The target was a DUF5655 domain-containing protein from Oscillospiraceae, possibly just one domain of the full protein. The site was a face of beta strands, bordered by loops and a basic tail.

The target's sequence: MTAQVLEFLGGNPGRTALFEAMERVISELGDCELSVAKTQISWGNPFKFAFLSNPPRSLVRQGRAEDCLLLSFGLDHREEHPRIAAAANPYPDRWTHHVVLAEPGDIDETVKNWLECGYIFAKLKKRRR

The starting binder, a helical miniprotein of 82 residues: MSKEIIREVVEEFYEYSKDMDEFFKRFLLINILEDAIVEVEEEAEKNPELKEDLAKLKIILKELGEVDDIEDAIEILEEYLQ

Every structure and every change in binding here came from a computational model, and none was measured.

The binder's second helix lay across the site, with Phe27 against the target's Phe51, Ser72, Thr96 and His98. Its first helix reached the target's Pro90 and Tyr91, and its third came near target Lys38 and Thr39. Each trial mutated the parent, meaning the best design up to that point.

Trial 1 combined Tyr16Arg, Phe23Leu and Val38Leu, and the interface was predicted to bind better. The binder shifted on the target. Arg16, in the first helix, stayed against target Tyr91. In the second helix, Leu23 traded the phenylalanine's contacts with target Pro56 and Leu70 for His98, adding a hydrogen bond from its backbone. Leu38 reached beyond target Phe47 to Lys125, Lys126 and Arg129, whose long carbon stems can accommodate a leucine. No mutation could be credited alone, and all three passed into the new parent.

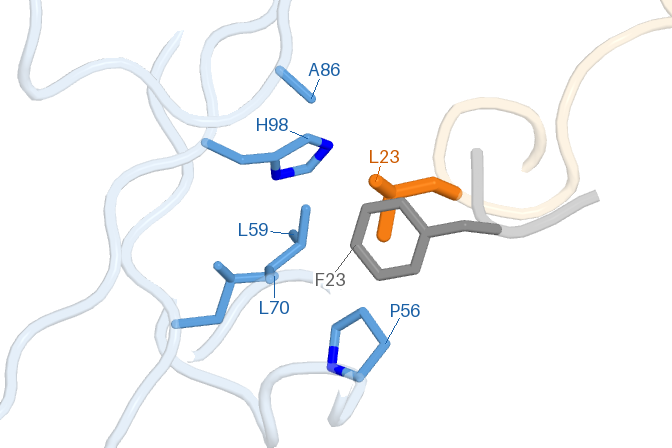
Phe23Leu near target Pro56, Leu70 and His98, with the old side chain gray, the new one orange and target residues blue. Only one of the repeated predictions is pictured each time, with dashes for its possible hydrogen bonds; the text goes by what most predictions agree on, which may be fewer bonds.

In trial 2, Arg26Thr, Leu61Tyr and Asp68Tyr made the binder bind worse in the model. The short Thr26 lost arginine's hydrogen bond to target Gln40. Loop residue Asp68 had hydrogen-bonded to target Thr39 and the backbone of Lys38, and tyrosine let go of both. Tyr61, in the third helix, gained a hydrogen bond to the backbone of target Lys48, apparently too little compensation. The parent stayed.

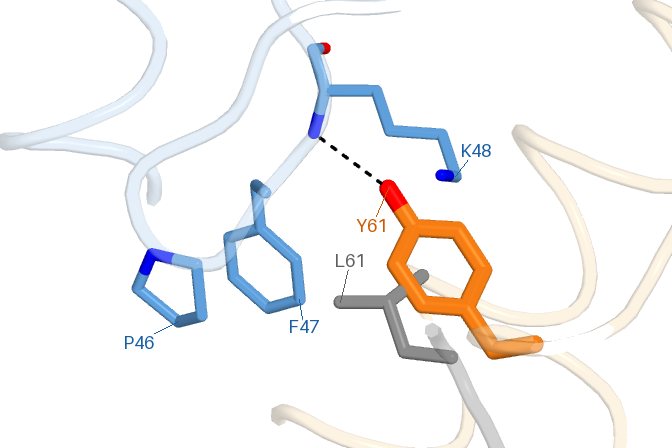
Leu61Tyr beside target Pro46, Phe47 and Lys48.

When trial 3 introduced Phe27Trp, Leu28Phe and Leu38Lys, predicted binding declined sharply. The larger Trp27 reached target Phe49, Phe73 and Gly74 but left His98, while Phe28 kept the leucine's partners. Lys38 on the binder only grazed target Phe47 and Lys125, plausibly because it brought positive charge to an already basic patch.

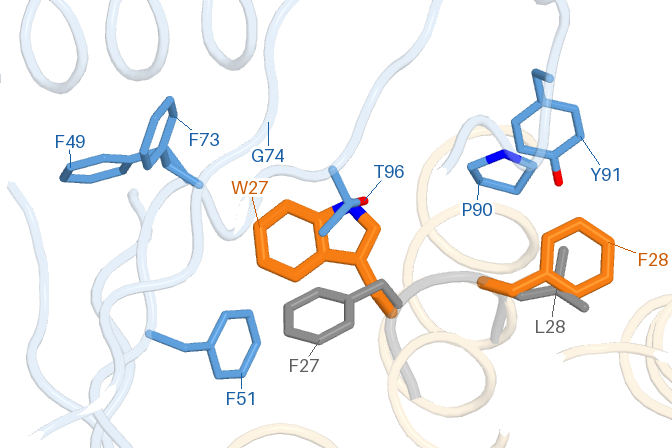
Phe27Trp and Leu28Phe among target Phe49, Phe51, Pro90 and Tyr91.

Trial 4's Leu23Phe, Phe24Glu and Leu38Ile left the binder neither tighter nor looser by prediction, so the parent was kept. Phe24 had covered target Ala86, Ala87, Ala88, Thr96 and His98. Glutamate kept Ala88 and hydrogen-bonded to His98, while Phe23 added target Leu70, and Ile38 held most of the leucine's contacts. Gains may have offset the lost nonpolar surface.

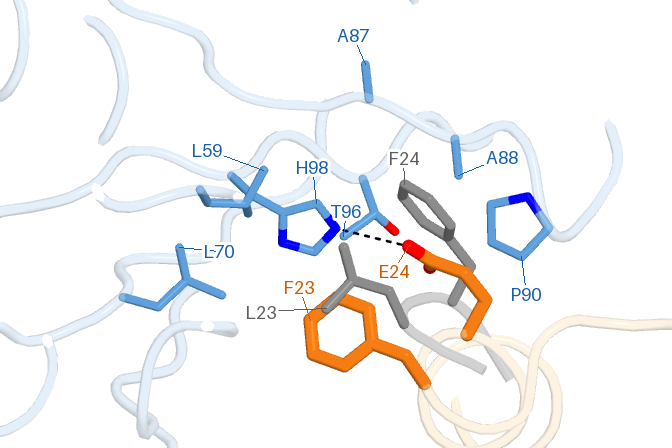
Phe24Glu and Leu23Phe near target Leu70, Ala88 and His98.

For trial 5's variant, with Arg26Ala, Asn31Gly and Ile32Phe, the modelled interface bound far worse. Ala26 could not hydrogen-bond to target Gln40. Asn31 had rested against target Tyr91 and Arg94, which glycine hardly reached, and glycine also tends to destabilize a helix. Phe32 simply kept the isoleucine's contact with Tyr91.

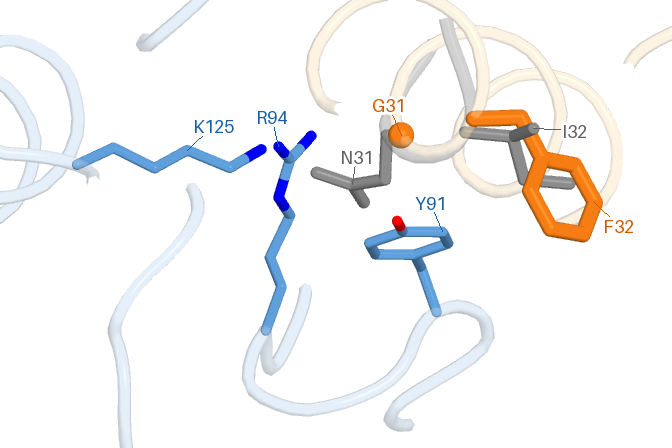
Asn31Gly and Ile32Phe beside target Tyr91, Arg94 and Lys125.

Leu23Ser, Phe27Gln and Glu66Val, in trial 6, made predicted binding much weaker. Ser23 lost target His98. Gln27 formed hydrogen bonds to target Gln40 and Ser72 but gave up Thr96 and His98, suggesting that polar bonds were a poor substitute for a ring lying on the strands. Binder position 66 remained peripheral.

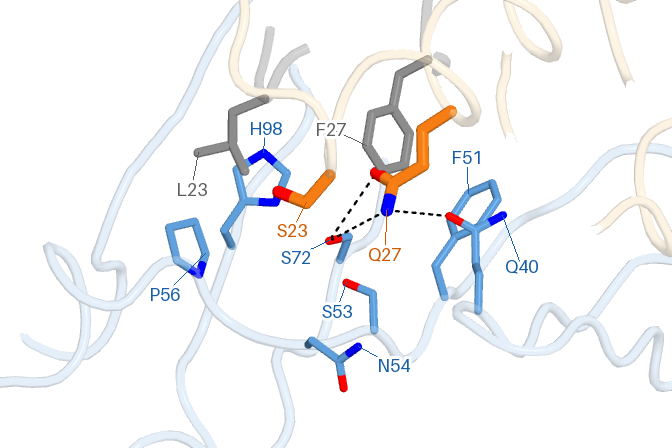
Phe27Gln and Leu23Ser near target Gln40, Phe51, Ser72 and His98.

With Phe24Asp, Ile37Asn and Asp68Leu in trial 7, computed binding declined and the binder moved. Asp24 retained only a faint contact with target Ala88, Asn37 lost the isoleucine's hold on target Phe47, and Leu68 could not hydrogen-bond to target Thr39 as aspartate had. Polar groups had replaced nonpolar contacts and vice versa, so any of the three might have contributed.

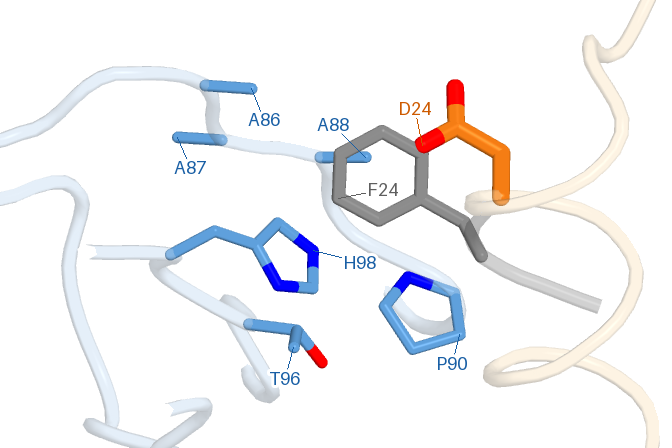
Phe24Asp over target Ala86, Ala87, Ala88 and His98.

Trial 8's Met20Ile, Leu23Glu and Glu42Lys likely made a looser binder. Ile20, in the loop before the second helix, still met target Pro90, and position 42 had little contact to lose. Glu23, however, left target His98 for Pro56, and in the shifted pose the binder's Phe24 lost target Ala87, Ala88 and Thr96. A charge at 23 may have unsettled its neighbor.

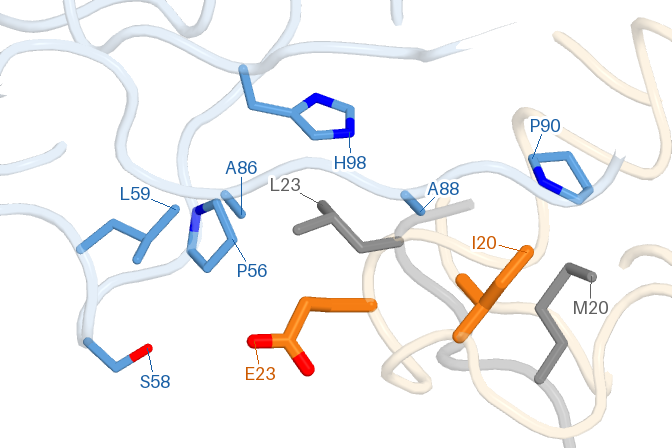
Leu23Glu and Met20Ile near target Pro56, Pro90 and His98.

For the Arg16Gln, Phe24Leu and Glu39Arg variant of trial 9, the predicted interface was far worse. The model could not place the binder reliably, so there were no new contacts to interpret. In the parent, Arg16 had touched target Tyr91 and Phe24 had covered the strands, while Glu39 had no lasting partner.

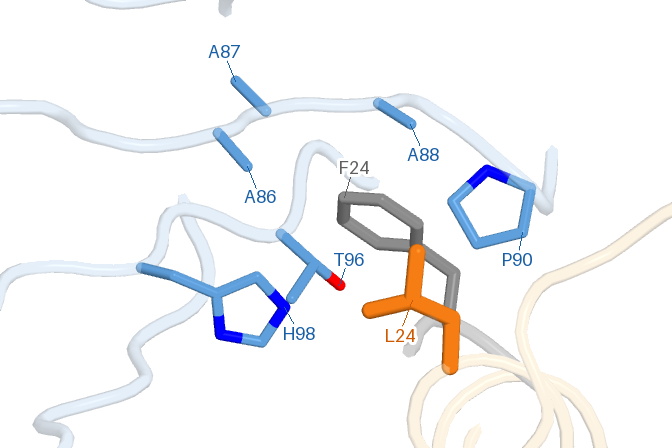
Phe24Leu, laid onto the parent's pose, near target Ala86, Ala88 and His98.

In trial 10, Phe24Asp, Phe27Tyr and Lys58Glu made the binder bind worse in the model. Tyr27 kept the phenylalanine's partners and added a hydrogen bond to target Ser72, and Glu58 removed a like charge near target Lys126. Both looked chemically reasonable, which cast suspicion on Asp24, again largely out of touch with the strands.

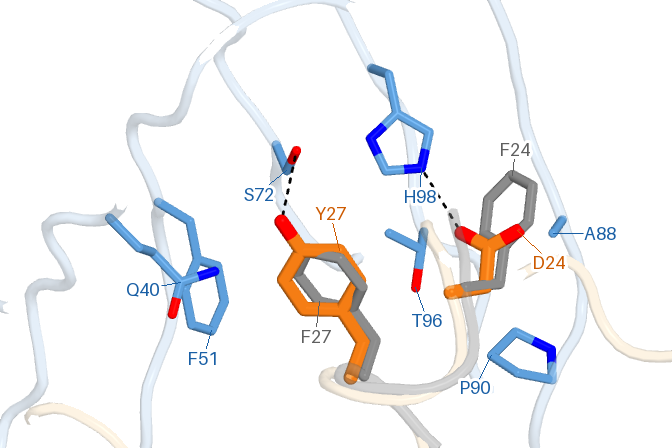
Phe27Tyr and Phe24Asp near target Phe51, Ser72, Ala88 and His98.

When Phe24Glu, Leu38Glu and Gly65Leu entered in trial 11, predicted binding fell steeply, and no dependable placement emerged. Since Glu24 had been tolerated in trial 4, albeit in different company, the other mutations were likelier causes. Glu38 replaced a nonpolar partner of target Phe47, and Leu65 added bulk where glycine had skimmed target Ser35, Val36 and Ala37.

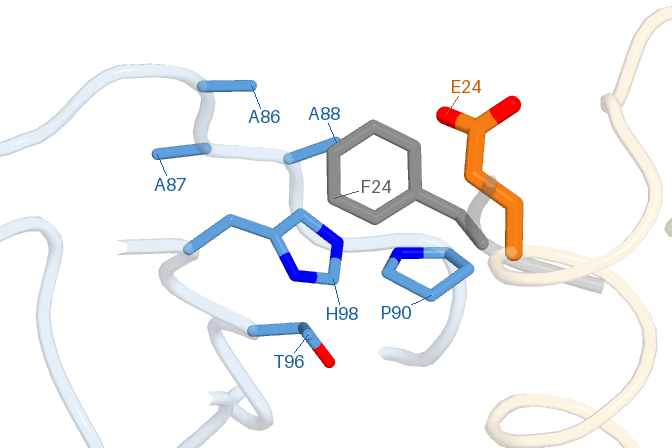
Phe24Glu, laid onto the parent's pose, near target Ala88, Thr96 and His98.

Ile30Trp, Leu61Ile and Glu66Asp, in trial 12, likely made a much looser binder. Ile30 had fitted against target Lys48 and Phe51, and the bulky tryptophan kept only Lys48. Ile61 lost the leucine's contacts with target Pro46, Phe47 and Lys48, while Asp66 stayed marginal. Both larger changes preserved nonpolar character, so shape seemed to matter here.

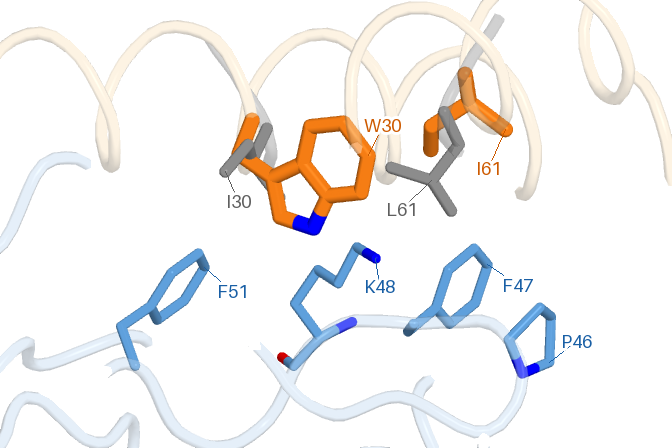
Ile30Trp and Leu61Ile beside target Phe47, Lys48 and Phe51.

With Arg16Phe, Phe24Glu and Asp68Val in trial 13, the interface was computed to bind far worse. Phe16 kept target Pro92 but lost Tyr91, and Val68 gave up the hydrogen bonds to target Lys38 and Thr39. Glu24 made the same contacts as in trial 4, pointing toward those other losses or the absence of its earlier companions.

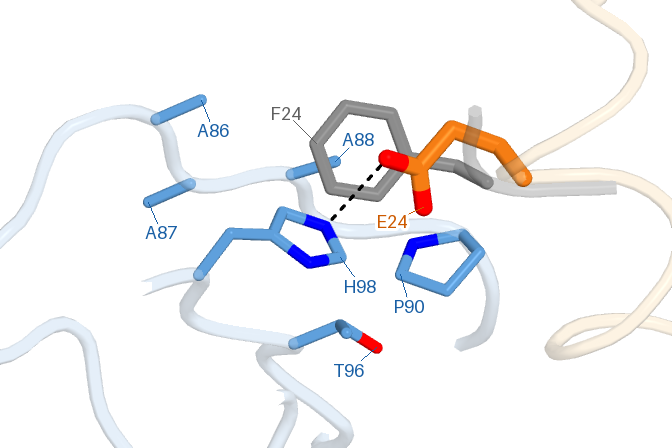
Phe24Glu near target Ala88 and His98.

Trial 14's Leu23Phe, Ile30Tyr and Glu34Lys made predicted binding much worse and left the binder's position uncertain. The parent's Glu34 had formed a salt bridge with target Lys125, so reversing its charge could have turned attraction into repulsion. Tyr30 again put a large ring where isoleucine had met target Phe51. Phe23, tolerated before, was less suspect.

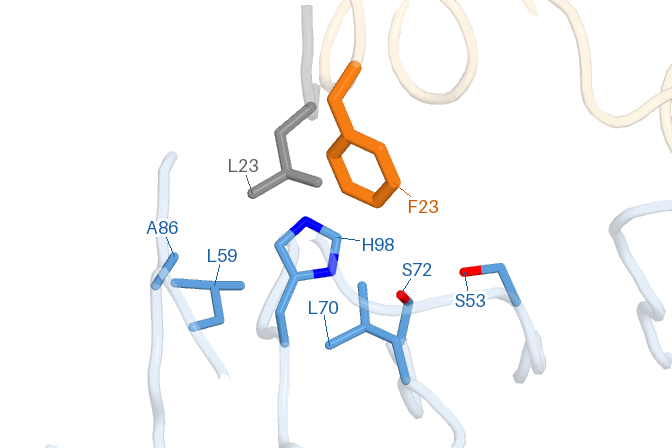
Leu23Phe, laid onto the parent's pose, near target Leu59, Leu70 and His98.

When trial 15 brought in Leu23Gln, Phe24Val and Arg26Ser, modelled binding declined. Gln23 lost target His98, the smaller Val24 left the strands for target Pro90, and Ser26 no longer reached target Gln40. Valine was nonpolar, but probably too short to cover the surface phenylalanine had.

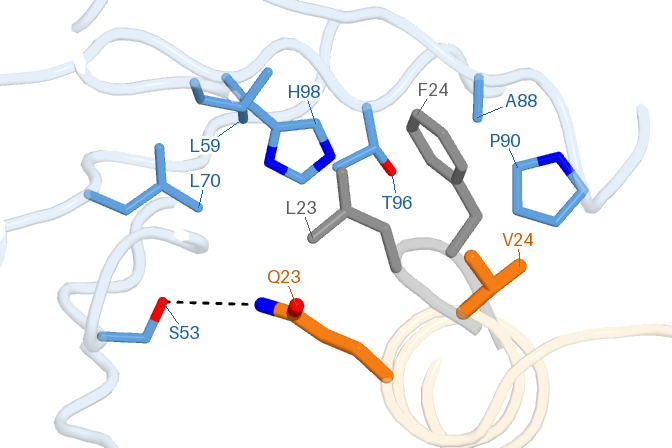
Phe24Val and Leu23Gln near target Leu70, Pro90 and His98.

In trial 16, Glu12Phe, Leu23Tyr and Asp35Phe likely loosened binding greatly. The binder shifted, with Tyr23 leaving target His98 for Asn54, Pro55, Pro56 and Leu70. Phe12 settled against target Tyr91. Phe35 touched more of the target, but sacrificed the aspartate's hydrogen bond to Tyr91 and salt bridge with Arg94. Added aromatic contact apparently did not repay those losses.

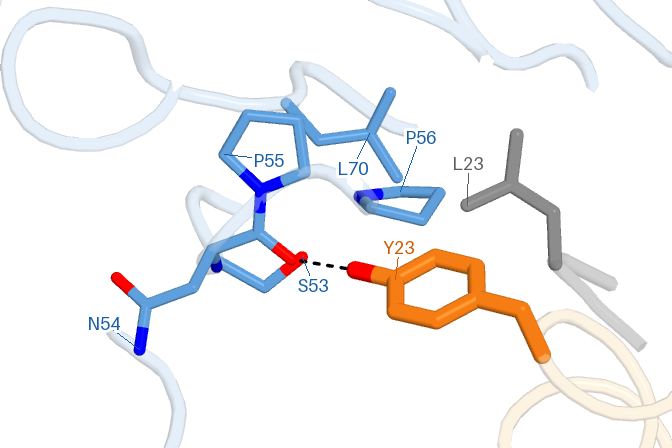
Leu23Tyr, with the parent laid onto the new pose, near target Asn54, Pro56 and Leu70.

For trial 17's Met20Arg, Phe24Asn and Leu38Asp, the predicted interface bound far worse. Arg20 only brushed target Pro90, and Asn24 was reduced to a hydrogen bond with target His98. Asp38 hydrogen-bonded to the backbone of target Lys126 but lost Phe47. Position 38 therefore seemed to need nonpolar bulk, despite its basic surroundings.

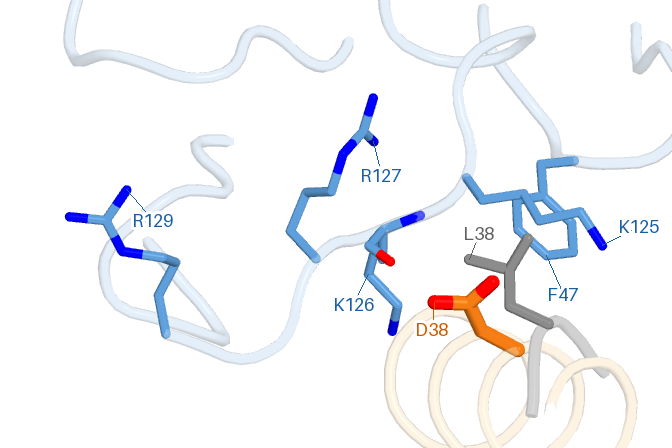
Leu38Asp among target Phe47, Lys125, Lys126 and Arg129.

Met20Val, Lys62Asn and Asp68Asn, in trial 18, made the binder bind worse in the model. Val20 scarcely reached target Pro90, Asn62 lost only faint contacts, and the pose moved. Even asparagine, so close to aspartate in shape, lost the hydrogen bonds to target Lys38 and Thr39, suggesting that this loop preferred a carboxylate.

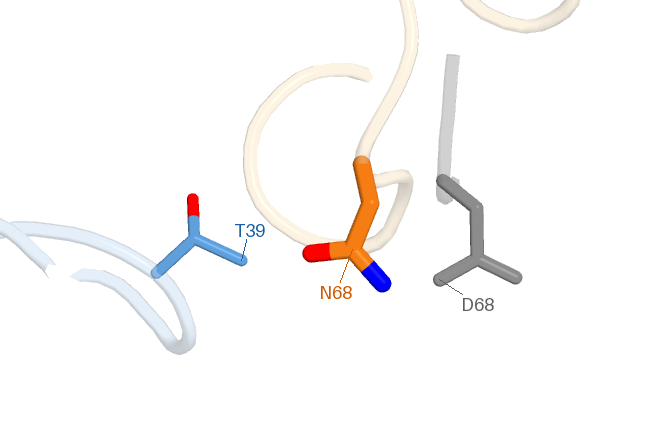
Asp68Asn, with the parent laid onto the new pose, beside target Thr39.

When trial 19 introduced Asn31Asp, Val40Ile and Leu50Asn, predicted binding improved. Where asparagine had merely rested against target Tyr91 and Arg94, Asp31 formed salt bridges with Arg94, Lys125 and Arg128. The binder's Ile32 and Asp35 lost Tyr91, while its Glu12 gained it. Positions 40 and 50 had no lasting target contact before or after, so the new charge was the likeliest explanation, though it was not tested alone. All three mutations were kept.

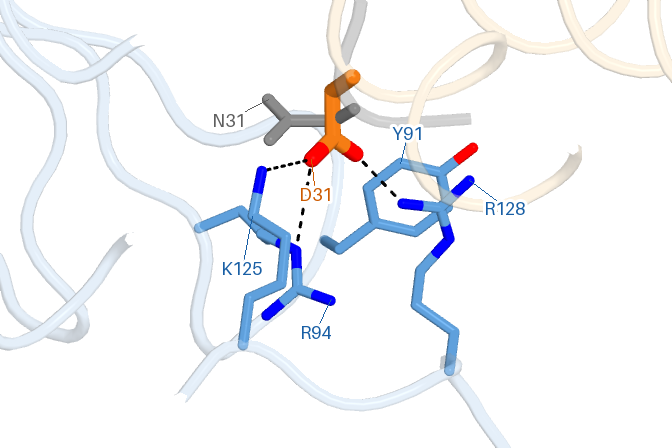
Asn31Asp among target Tyr91, Arg94, Lys125 and Arg128.

That variant was the best design overall, carrying Tyr16Arg, Phe23Leu, Asn31Asp, Val38Leu, Val40Ile and Leu50Asn. It was predicted to bind far better than the starting binder, with a confidently modelled interface.

Its sequence: MSKEIIREVVEEFYERSKDMDELFKRFLLIDILEDAILEIEEEAEKNPENKEDLAKLKIILKELGEVDDIEDAIEILEEYLQ

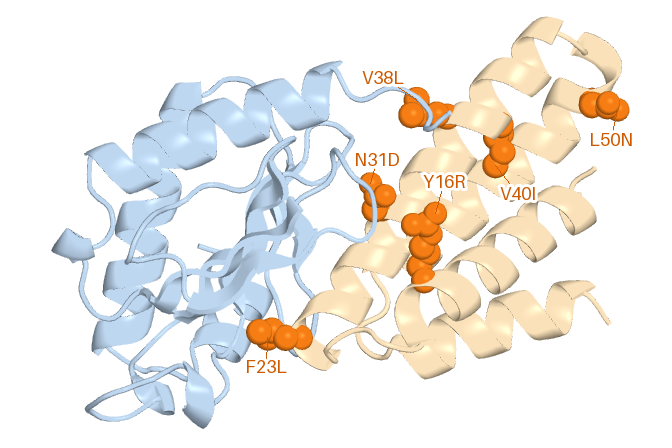
The final complex, with the target pale blue, the binder pale orange and side chains that differ from the start as orange spheres.

Because mutations always came in groups, the lessons remained inferences. The predictions favored a nonpolar center on the binder's second helix: leucine or perhaps phenylalanine at 23, phenylalanine at 24 and 27 over the target's strands, isoleucine at 30 against target Phe51, and leucine or isoleucine at 38 against target Phe47. Glutamate at 24 was tolerated in only one combination.

Around that center, they favored acids at binder positions 31, 34 and 35 facing the target's Arg94, Lys125 and Arg128. They also favored Arg26 reaching target Gln40, Asp68 holding the target's Lys38 and Thr39 loop, and Arg16 and Met20 beside target Pro90. The changes to avoid were charge at 38, lysine at 34, large rings at 30, short side chains at 24 or 26, and replacements for Phe27 or Asp68, even where they offered new contacts.